The target is a type II toxin-antitoxin system RelE/ParE family toxin from Gammaproteobacteria.

Target sequence: MEIKWLRKAIANIEAEFRYIAEEHPQAAERFINEVWRLTQLLKEQPAMGQEGRVPETRELILHNYPYIIPYRVRNNTIQVLRVFHSHRRTPTKW

Starting nanobody, numbered sequentially along the chain: DVQLQESGGGLVQAGGSLRLSCAASGSSVVLLIMGWWRQAPGKEREFVARITSSGSTYLADSVKGRFTISIDSAENTLALQMNRLKPEDTAVYYCFARFVEQYWGQGTQVTVSS

The two are predicted to dock like this:
Amino acid sequence: MEIKWLRKAIANIEAEFRYIAEEHPQAAERFINEVWRLTQLLKEQPAMGQEGRVPETRELILHNYPYIIPYRVRNNTIQVLRVFHSHRRTPTKW
Amino acid sequence: DVQLQESGGGLVQAGGSLRLSCAASGSSVVLLIMGWWRQAPGKEREFVARITSSGSTYLADSVKGRFTISIDSAENTLALQMNRLKPEDTAVYYCFARFVEQYWGQGTQVTVSS
């Protein structure tokens, strides 16, 4: 099963990487490593995330990093919809 | 997928300079980290340098002061300027880049003769 990163998810990851890297470049790289590891697990277990706020989506929660990764499975593809920090801002819709 | 193409390798005398380039093509993804690793015959692949999309650089101690890493954002190419080359810099130099996934080039040979 393949991973497809939607444009908004790519923008989220780039923005978070830059935000963290301003003060902690090594922490930014660890963030990317953790995202990579969890998406590899998703390839093997597409249903591992909890049921999402939006119908037909699931959410992967990074406990060591307070991030939520909403995704959906479509046409044998895991589509990553967003990546956002759970406590940084007022929650928004996906 | 992203494909990486190295160029600029070759034979140079000790004390000389070379400039390696790495061009990325393929999928339209944002590359967050780009860099270089090298492998000398009979040795394990070792880190040389990396640069992030925010401009932060890291260089291995063995090349600090001699090598410079940069990105040409207009051409979306990575460069490694190698000055004061030594015979121990002889290796195949591999470009790497990543968004979340990692991508590797096929390598370019750098040979430094005494």

Every structure and outcome we will discuss is a computer prediction, with no experimental measurement behind it.

## Round 1: Position 32

We begin in the binder's CDR1 with Leu32 to Asn. The leucine rests against Glu14, Phe17 and Ile32 of the target. Predicted affinity increases sharply, and this design becomes our reference, the one we build on and compare against.

Asn32 touches target Glu29 and Ile32 and forms a hydrogen bond to target Asn33. The nanobody also shifts: its Arg50 gives up a salt bridge to Glu29, while its Thr52 gains a hydrogen bond there. The amide probably helps by finding a polar partner that leucine cannot use.

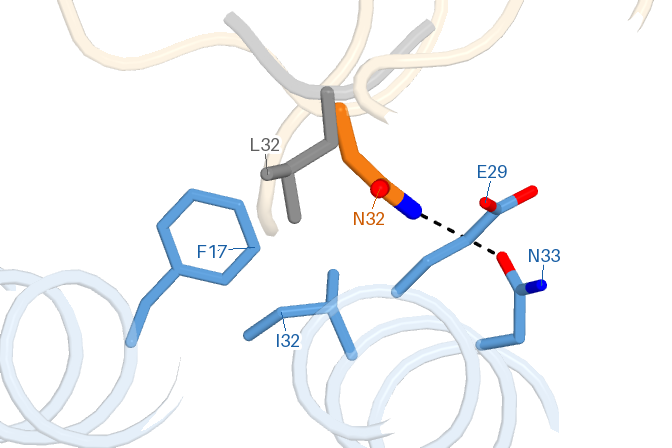
Leu32 to Asn near target Phe17, Glu29, Ile32 and Asn33, with the old binder laid onto the new pose, the old side chain gray, the new one orange and target residues blue. These views use one predicted model apiece and draw its polar contacts as dashes; a bond that most other predictions lack is treated as absent in the text.

## Round 2: Positions 28 and 99

Next come Ser28 to Leu in CDR1 and Phe99 to Lys in CDR3. The serine only grazes target Glu14 and Arg18, while the phenylalanine sits against target Ile13, Glu14, Phe17 and Ile32. The pair is predicted to destabilize the complex severely.

No reliable binding arrangement emerges. A charge on that largely hydrophobic patch is a plausible cause, although Leu28 may contribute.

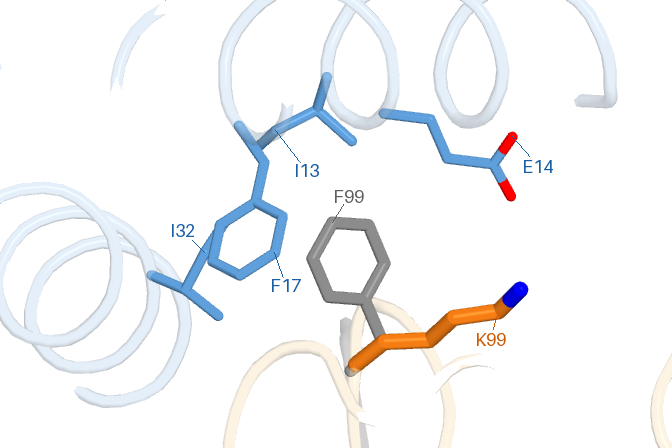
Phe99 to Lys, overlaid on the earlier pose, with target Ile13, Glu14, Phe17 and Ile32.

## Round 3: Positions 30 and 32

In CDR1 we take Val30 to Gly and Asn32 back to Leu. The valine contacts target Glu14 and Phe17, and the asparagine bonds to target Asn33. The result is a large predicted loss.

Gly30 hardly reaches the target, and Leu32 resumes its original contacts. The pose shifts, restoring the binder's Arg50 salt bridge and breaking its Thr52 hydrogen bond. Since this reverses round 1, losing the asparagine likely explains much of the damage.

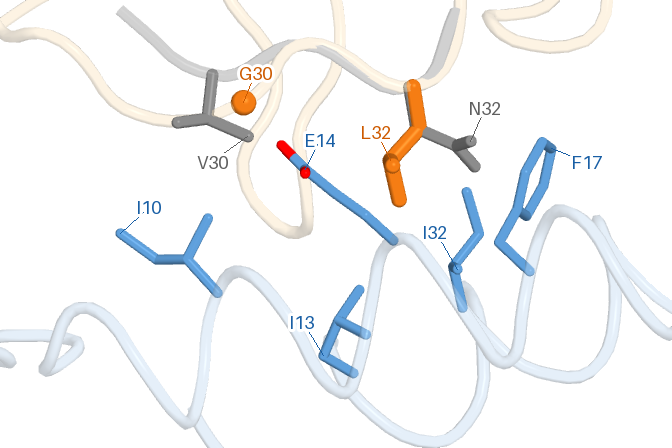
Asn32 to Leu and Val30 to Gly, with target Ile10, Ile13, Glu14, Phe17 and Ile32.

## Round 4: Positions 28 and 53

Now consider Ser28 to Gly with Ser53 to Gln in CDR2. Both serines touch the target lightly, the first at Glu14 and Arg18, the second at Phe17 and Glu29. Predicted affinity decreases steeply.

The variant has no dependable pose, and such faint contacts do not explain why. Glycine might loosen CDR1, or glutamine might crowd the interface.

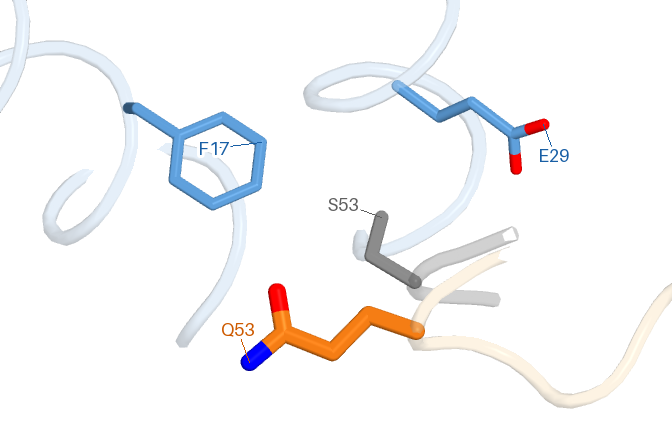
Ser53 to Gln, overlaid on the earlier pose, with target Phe17 and Glu29.

## Round 5: Positions 57 and 99

Here we have Thr57 to Ile in CDR2 and Phe99 to Leu. The threonine has no consistent contact with the target; the phenylalanine covers target Ile13, Glu14, Phe17 and Ile32. We get a predicted gain, and both mutations enter the reference.

Leu99 keeps those contacts apart from Ile13. Binder Val100 now reaches target Ile32, and binder Asn32 trades target Glu29 for Phe17. A smaller hydrophobic side chain may let its neighbors settle better. Ile57 still makes no steady contact, but we cannot exclude an indirect effect.

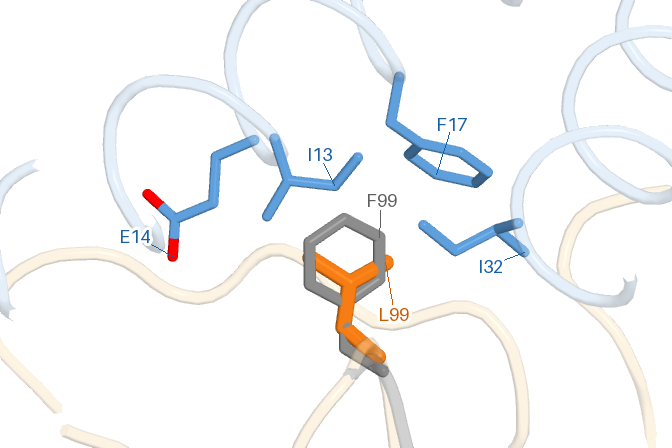
Phe99 to Leu, with target Ile13, Glu14, Phe17 and Ile32.

## Round 6: Positions 31 and 32

Back in CDR1, the mutations are Leu31 to Trp and Asn32 to Thr. Leu31 just brushes target Phe17, while Asn32 contacts target Phe17 and Ile32 and bonds to Asn33. Together they are predicted to destabilize the complex greatly.

Trp31 only skims target Glu14, and Thr32 retains just Phe17. As the pose shifts, binder Ser28 and Thr52 lose hydrogen bonds to target Glu14 and Glu29, respectively. Threonine is polar but perhaps too short to stand in for asparagine; the bulky tryptophan could also be responsible.

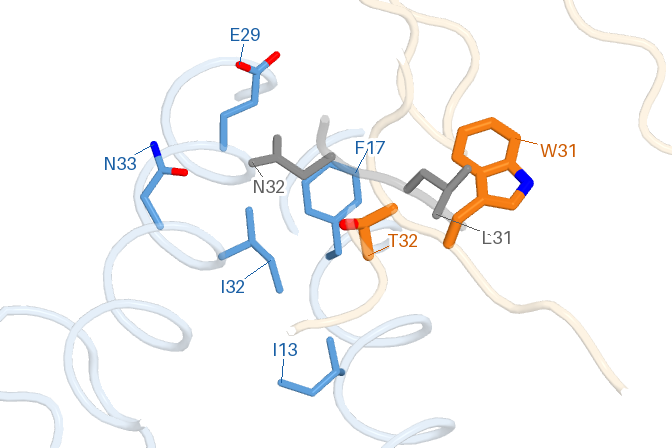
Asn32 to Thr and Leu31 to Trp, with target Ile13, Phe17, Glu29, Ile32 and Asn33.

## Round 7: Positions 32 and 100

This round pairs Asn32 to Tyr with Val100 to Met in CDR3. The asparagine holds its bond to target Asn33, and the valine nestles among target Trp5, Ile13 and Ile32. A large predicted loss follows.

The binder cannot be placed with confidence. Both replacements are larger, so either could overfill its site.

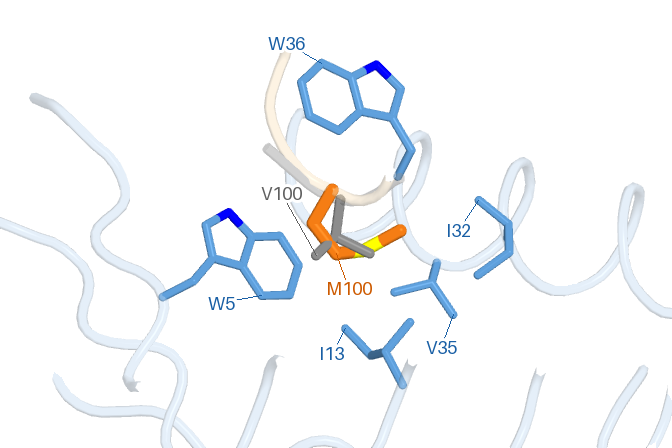
Val100 to Met, with target Trp5, Ile13, Ile32, Val35 and Trp36.

## Round 8: Positions 54 and 102

We turn to Ser54 to Asn in CDR2 and Gln102 to Ile in CDR3. The serine lies against target Pro25 and Gln26 and hydrogen-bonds to Glu29, while the glutamine leans on target Trp36. Predicted affinity decreases by a wide margin.

No trustworthy pose is available to inspect. Asparagine may fit poorly where a compact hydroxyl meets Glu29, but we cannot separate its effect from that of Ile102.

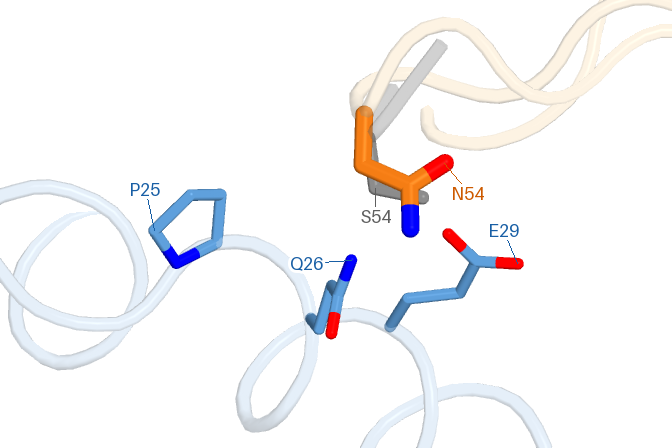
Ser54 to Asn, overlaid on the earlier pose, with target Pro25, Gln26 and Glu29.

## Round 9: Position 32

What happens with Asn32 to Phe alone? The asparagine, recall, touches target Phe17 and Ile32 and bonds to Asn33. This mutation is predicted to destabilize the complex strongly, so the reference stays.

The ring contacts target Phe17, Glu29, Ile32 and Asn33, but it cannot supply the hydrogen bond, and binder Ser54 loses touch with target Gln26. With only one residue changed, we have good grounds to infer that a well-placed amide matters more here than broad packing.

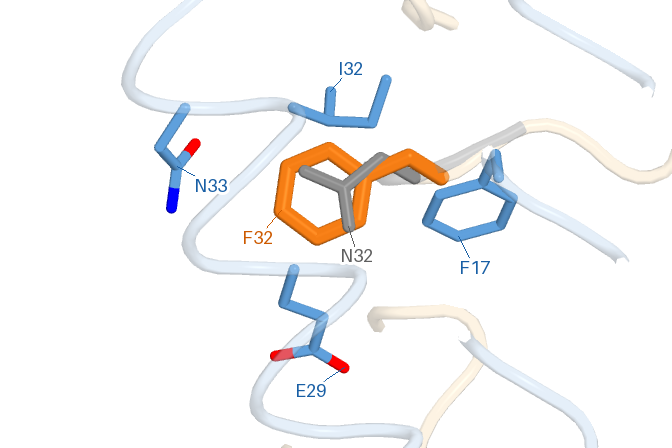
Asn32 to Phe, with target Phe17, Glu29, Ile32 and Asn33.

## Round 10: Positions 32 and 56

Asn32 to Thr appears again, now with Ser56 to Trp in CDR2. The asparagine is the partner of target Asn33, and the serine is scarcely in contact with target Glu29. The predicted loss is large.

The binding arrangement becomes uncertain. Both Thr32 variants have fared poorly, which casts suspicion on the threonine, although each also carries a new tryptophan.

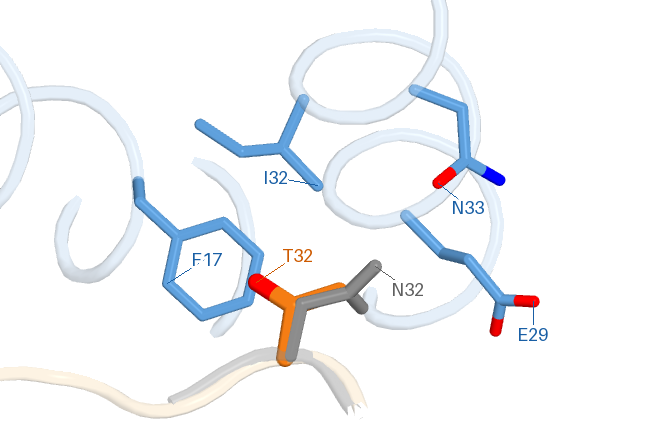
Asn32 to Thr, overlaid on the earlier pose, with target Phe17, Glu29, Ile32 and Asn33.

## Round 11: Positions 98 and 99

In CDR3 we take Arg98 to Asn and Leu99 to Lys. The arginine bonds to target Asn33 and lies against Trp36; the leucine contacts target Glu14, Phe17 and Ile32. Predicted affinity decreases drastically.

As with Lys99 in round 2, no convincing pose is found. The patch probably prefers an uncharged side chain despite the nearby Glu14, though shortening residue 98 may also hurt.

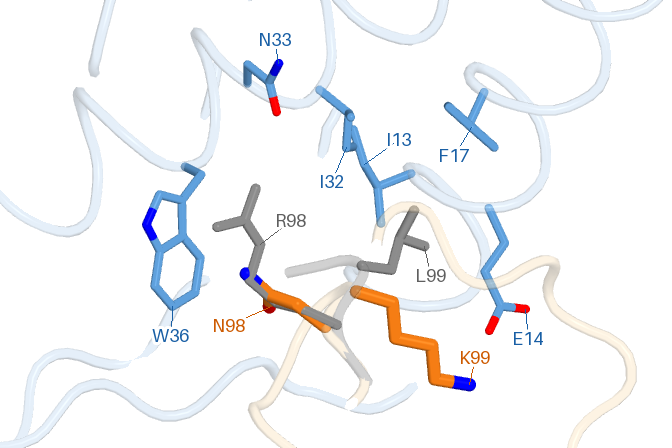
Leu99 to Lys and Arg98 to Asn, overlaid on the earlier pose, with target Ile13, Glu14, Phe17, Ile32, Asn33 and Trp36.

## Round 12: Positions 101 and 102

Further along CDR3 are Glu101 to Ile and Gln102 to Glu. The glutamate rests on target Trp5 and hydrogen-bonds to its backbone, and the glutamine touches target Trp36. The pair is predicted to stabilize the complex, and we carry both forward.

Ile101 gives up the hydrogen bond but keeps Trp5 and adds target Ile10, while Glu102 stays on Trp36. Binder Arg98 also loses its bond to target Asn33. Extra hydrophobic packing may outweigh the lost bonds, although neither mutation is tested alone.

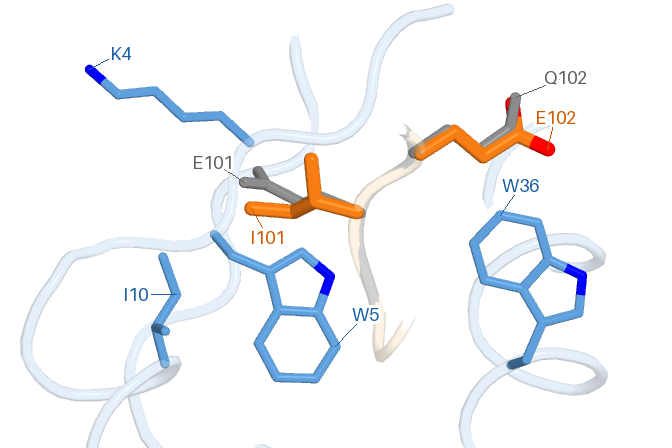
Glu101 to Ile and Gln102 to Glu, with target Lys4, Trp5, Ile10 and Trp36.

## Round 13: Position 53

Next is Ser53 to Pro, at a CDR2 residue that now sits against target Phe17. Predicted affinity decreases.

Proline keeps Phe17 and adds target Glu29, but CDR1 rearranges. Binder Leu31 takes up contact with target Glu14, Phe17 and Arg18, while binder Val30 leaves Glu14 and Phe17 and Ser28 loses its bond to Glu14. The rigid ring may alter how both loops sit.

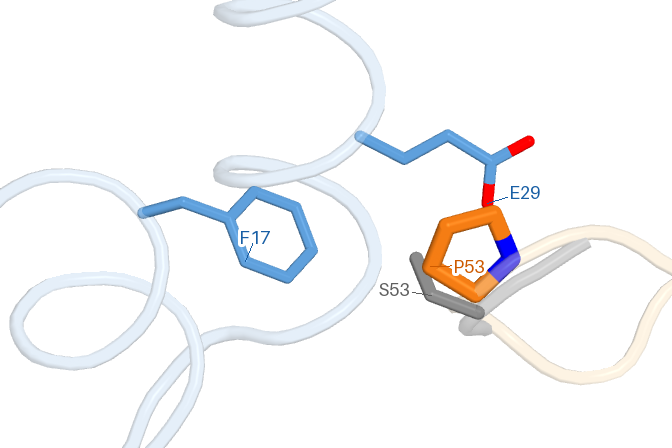
Ser53 to Pro, with target Phe17 and Glu29.

## Round 14: Positions 52 and 98

Now take Thr52 to Leu with Arg98 to Pro. The threonine hydrogen-bonds to target Glu29, and the arginine lies on target Trp36. We see a large predicted loss.

No pose is credible enough to interpret. Leucine has no hydroxyl to offer the carboxylate, and proline could distort CDR3; either might be enough.

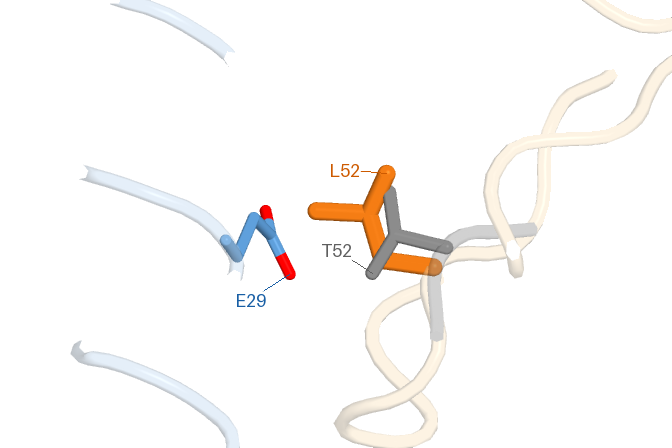
Thr52 to Leu, overlaid on the earlier pose, with target Glu29.

## Round 15: Positions 54 and 99

Here the mutations are Ser54 to Leu and Leu99 to Trp. The serine touches target Pro25 and Gln26 and bonds to Glu29; the leucine sits on target Glu14, Phe17 and Ile32. The combination is predicted to destabilize the complex heavily.

Leu54 keeps the same neighbors, bonding to Glu29 through its own backbone. Trp99 reaches target Ile10 and Ile13 but leaves Phe17, as do binder Asn32 and Ser53. The added bulk may pry the binder away from that ring.

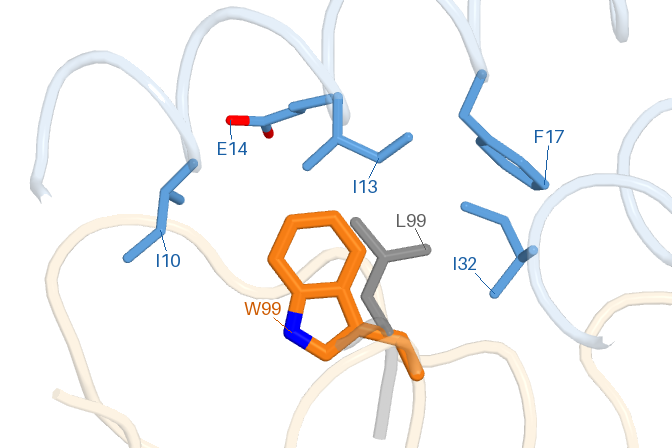
Leu99 to Trp, with target Ile10, Ile13, Glu14, Phe17 and Ile32.

## Round 16: Positions 32 and 98

We try Asn32 to Gly and Arg98 to Lys, replacing the binder's partners for target Asn33 and Trp36, respectively. The outcome is a predicted loss.

Both new residues make only glancing contact, and binder Ser28 and Val30 lose their hold on target Glu14. New hydrogen bonds, from binder Ser53 to the target's Pro25 backbone and from the binder's Leu99 backbone to Trp36, apparently do not compensate. The missing amide is again a likely contributor.

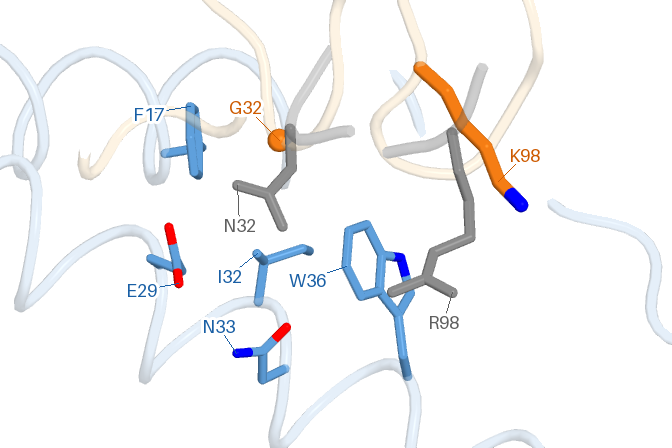
Asn32 to Gly and Arg98 to Lys, with target Phe17, Glu29, Ile32, Asn33 and Trp36.

## Round 17: Positions 28 and 30

In CDR1 we have Ser28 to His and Val30 to Phe. The serine hydrogen-bonds to target Glu14, and the valine contacts target Glu14, Phe17 and Arg18. Predicted affinity decreases, and neither mutation is kept.

His28 touches Glu14 without bonding to it, and Phe30 retains Phe17 and Arg18 but not Glu14. Binder Arg98 regains its bond to target Asn33, yet the poorer fit around Glu14 probably counts for more.

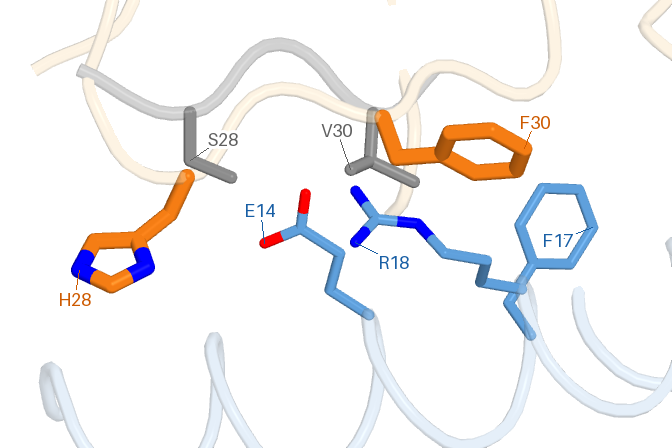
Val30 to Phe and Ser28 to His, with target Glu14, Phe17 and Arg18.

## What the predictions favor

The best design is the reference from round 12, with a confidently modelled interface and a large predicted gain over the start. It carries Leu32 to Asn, Thr57 to Ile, Phe99 to Leu, Glu101 to Ile and Gln102 to Glu.

Final sequence: DVQLQESGGGLVQAGGSLRLSCAASGSSVVLNIMGWWRQAPGKEREFVARITSSGSIYLADSVKGRFTISIDSAENTLALQMNRLKPEDTAVYYCFARLVIEYWGQGTQVTVSS

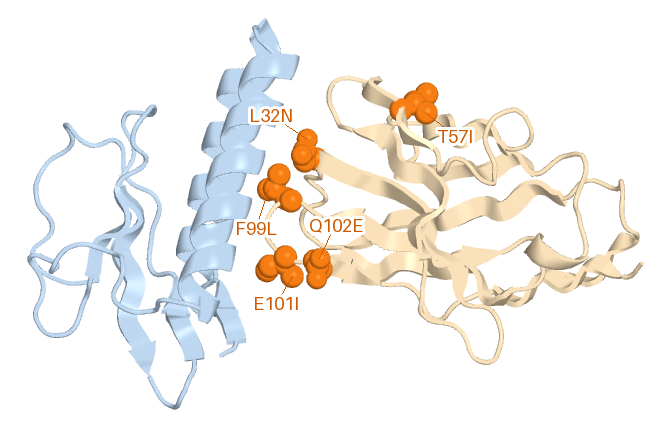
The whole final complex, with the target pale blue, the binder pale orange and side chains that differ from the start as orange spheres.

The clearest preference is for asparagine at binder position 32, bonding to target Asn33 beside Phe17 and Ile32. Around it, the predictions favor small hydroxyl side chains facing the target's glutamates: Ser28 at Glu14, and Thr52 and Ser54 at Glu29. Binder Val30 and Ser53 provide compact contacts with target Phe17.

In CDR3, they favor medium-sized hydrophobic residues, Leu99, Val100 and Ile101, across target Trp5, Ile10, Ile13, Phe17 and Ile32, with binder Arg98 and Glu102 against target Trp36.

Much of this comes from paired mutations, so individual preferences remain tentative. Still, the predictions argue against replacing the binder's Asn32, putting lysine at 99 or proline at 53, and swapping its small polar contacts for bulk.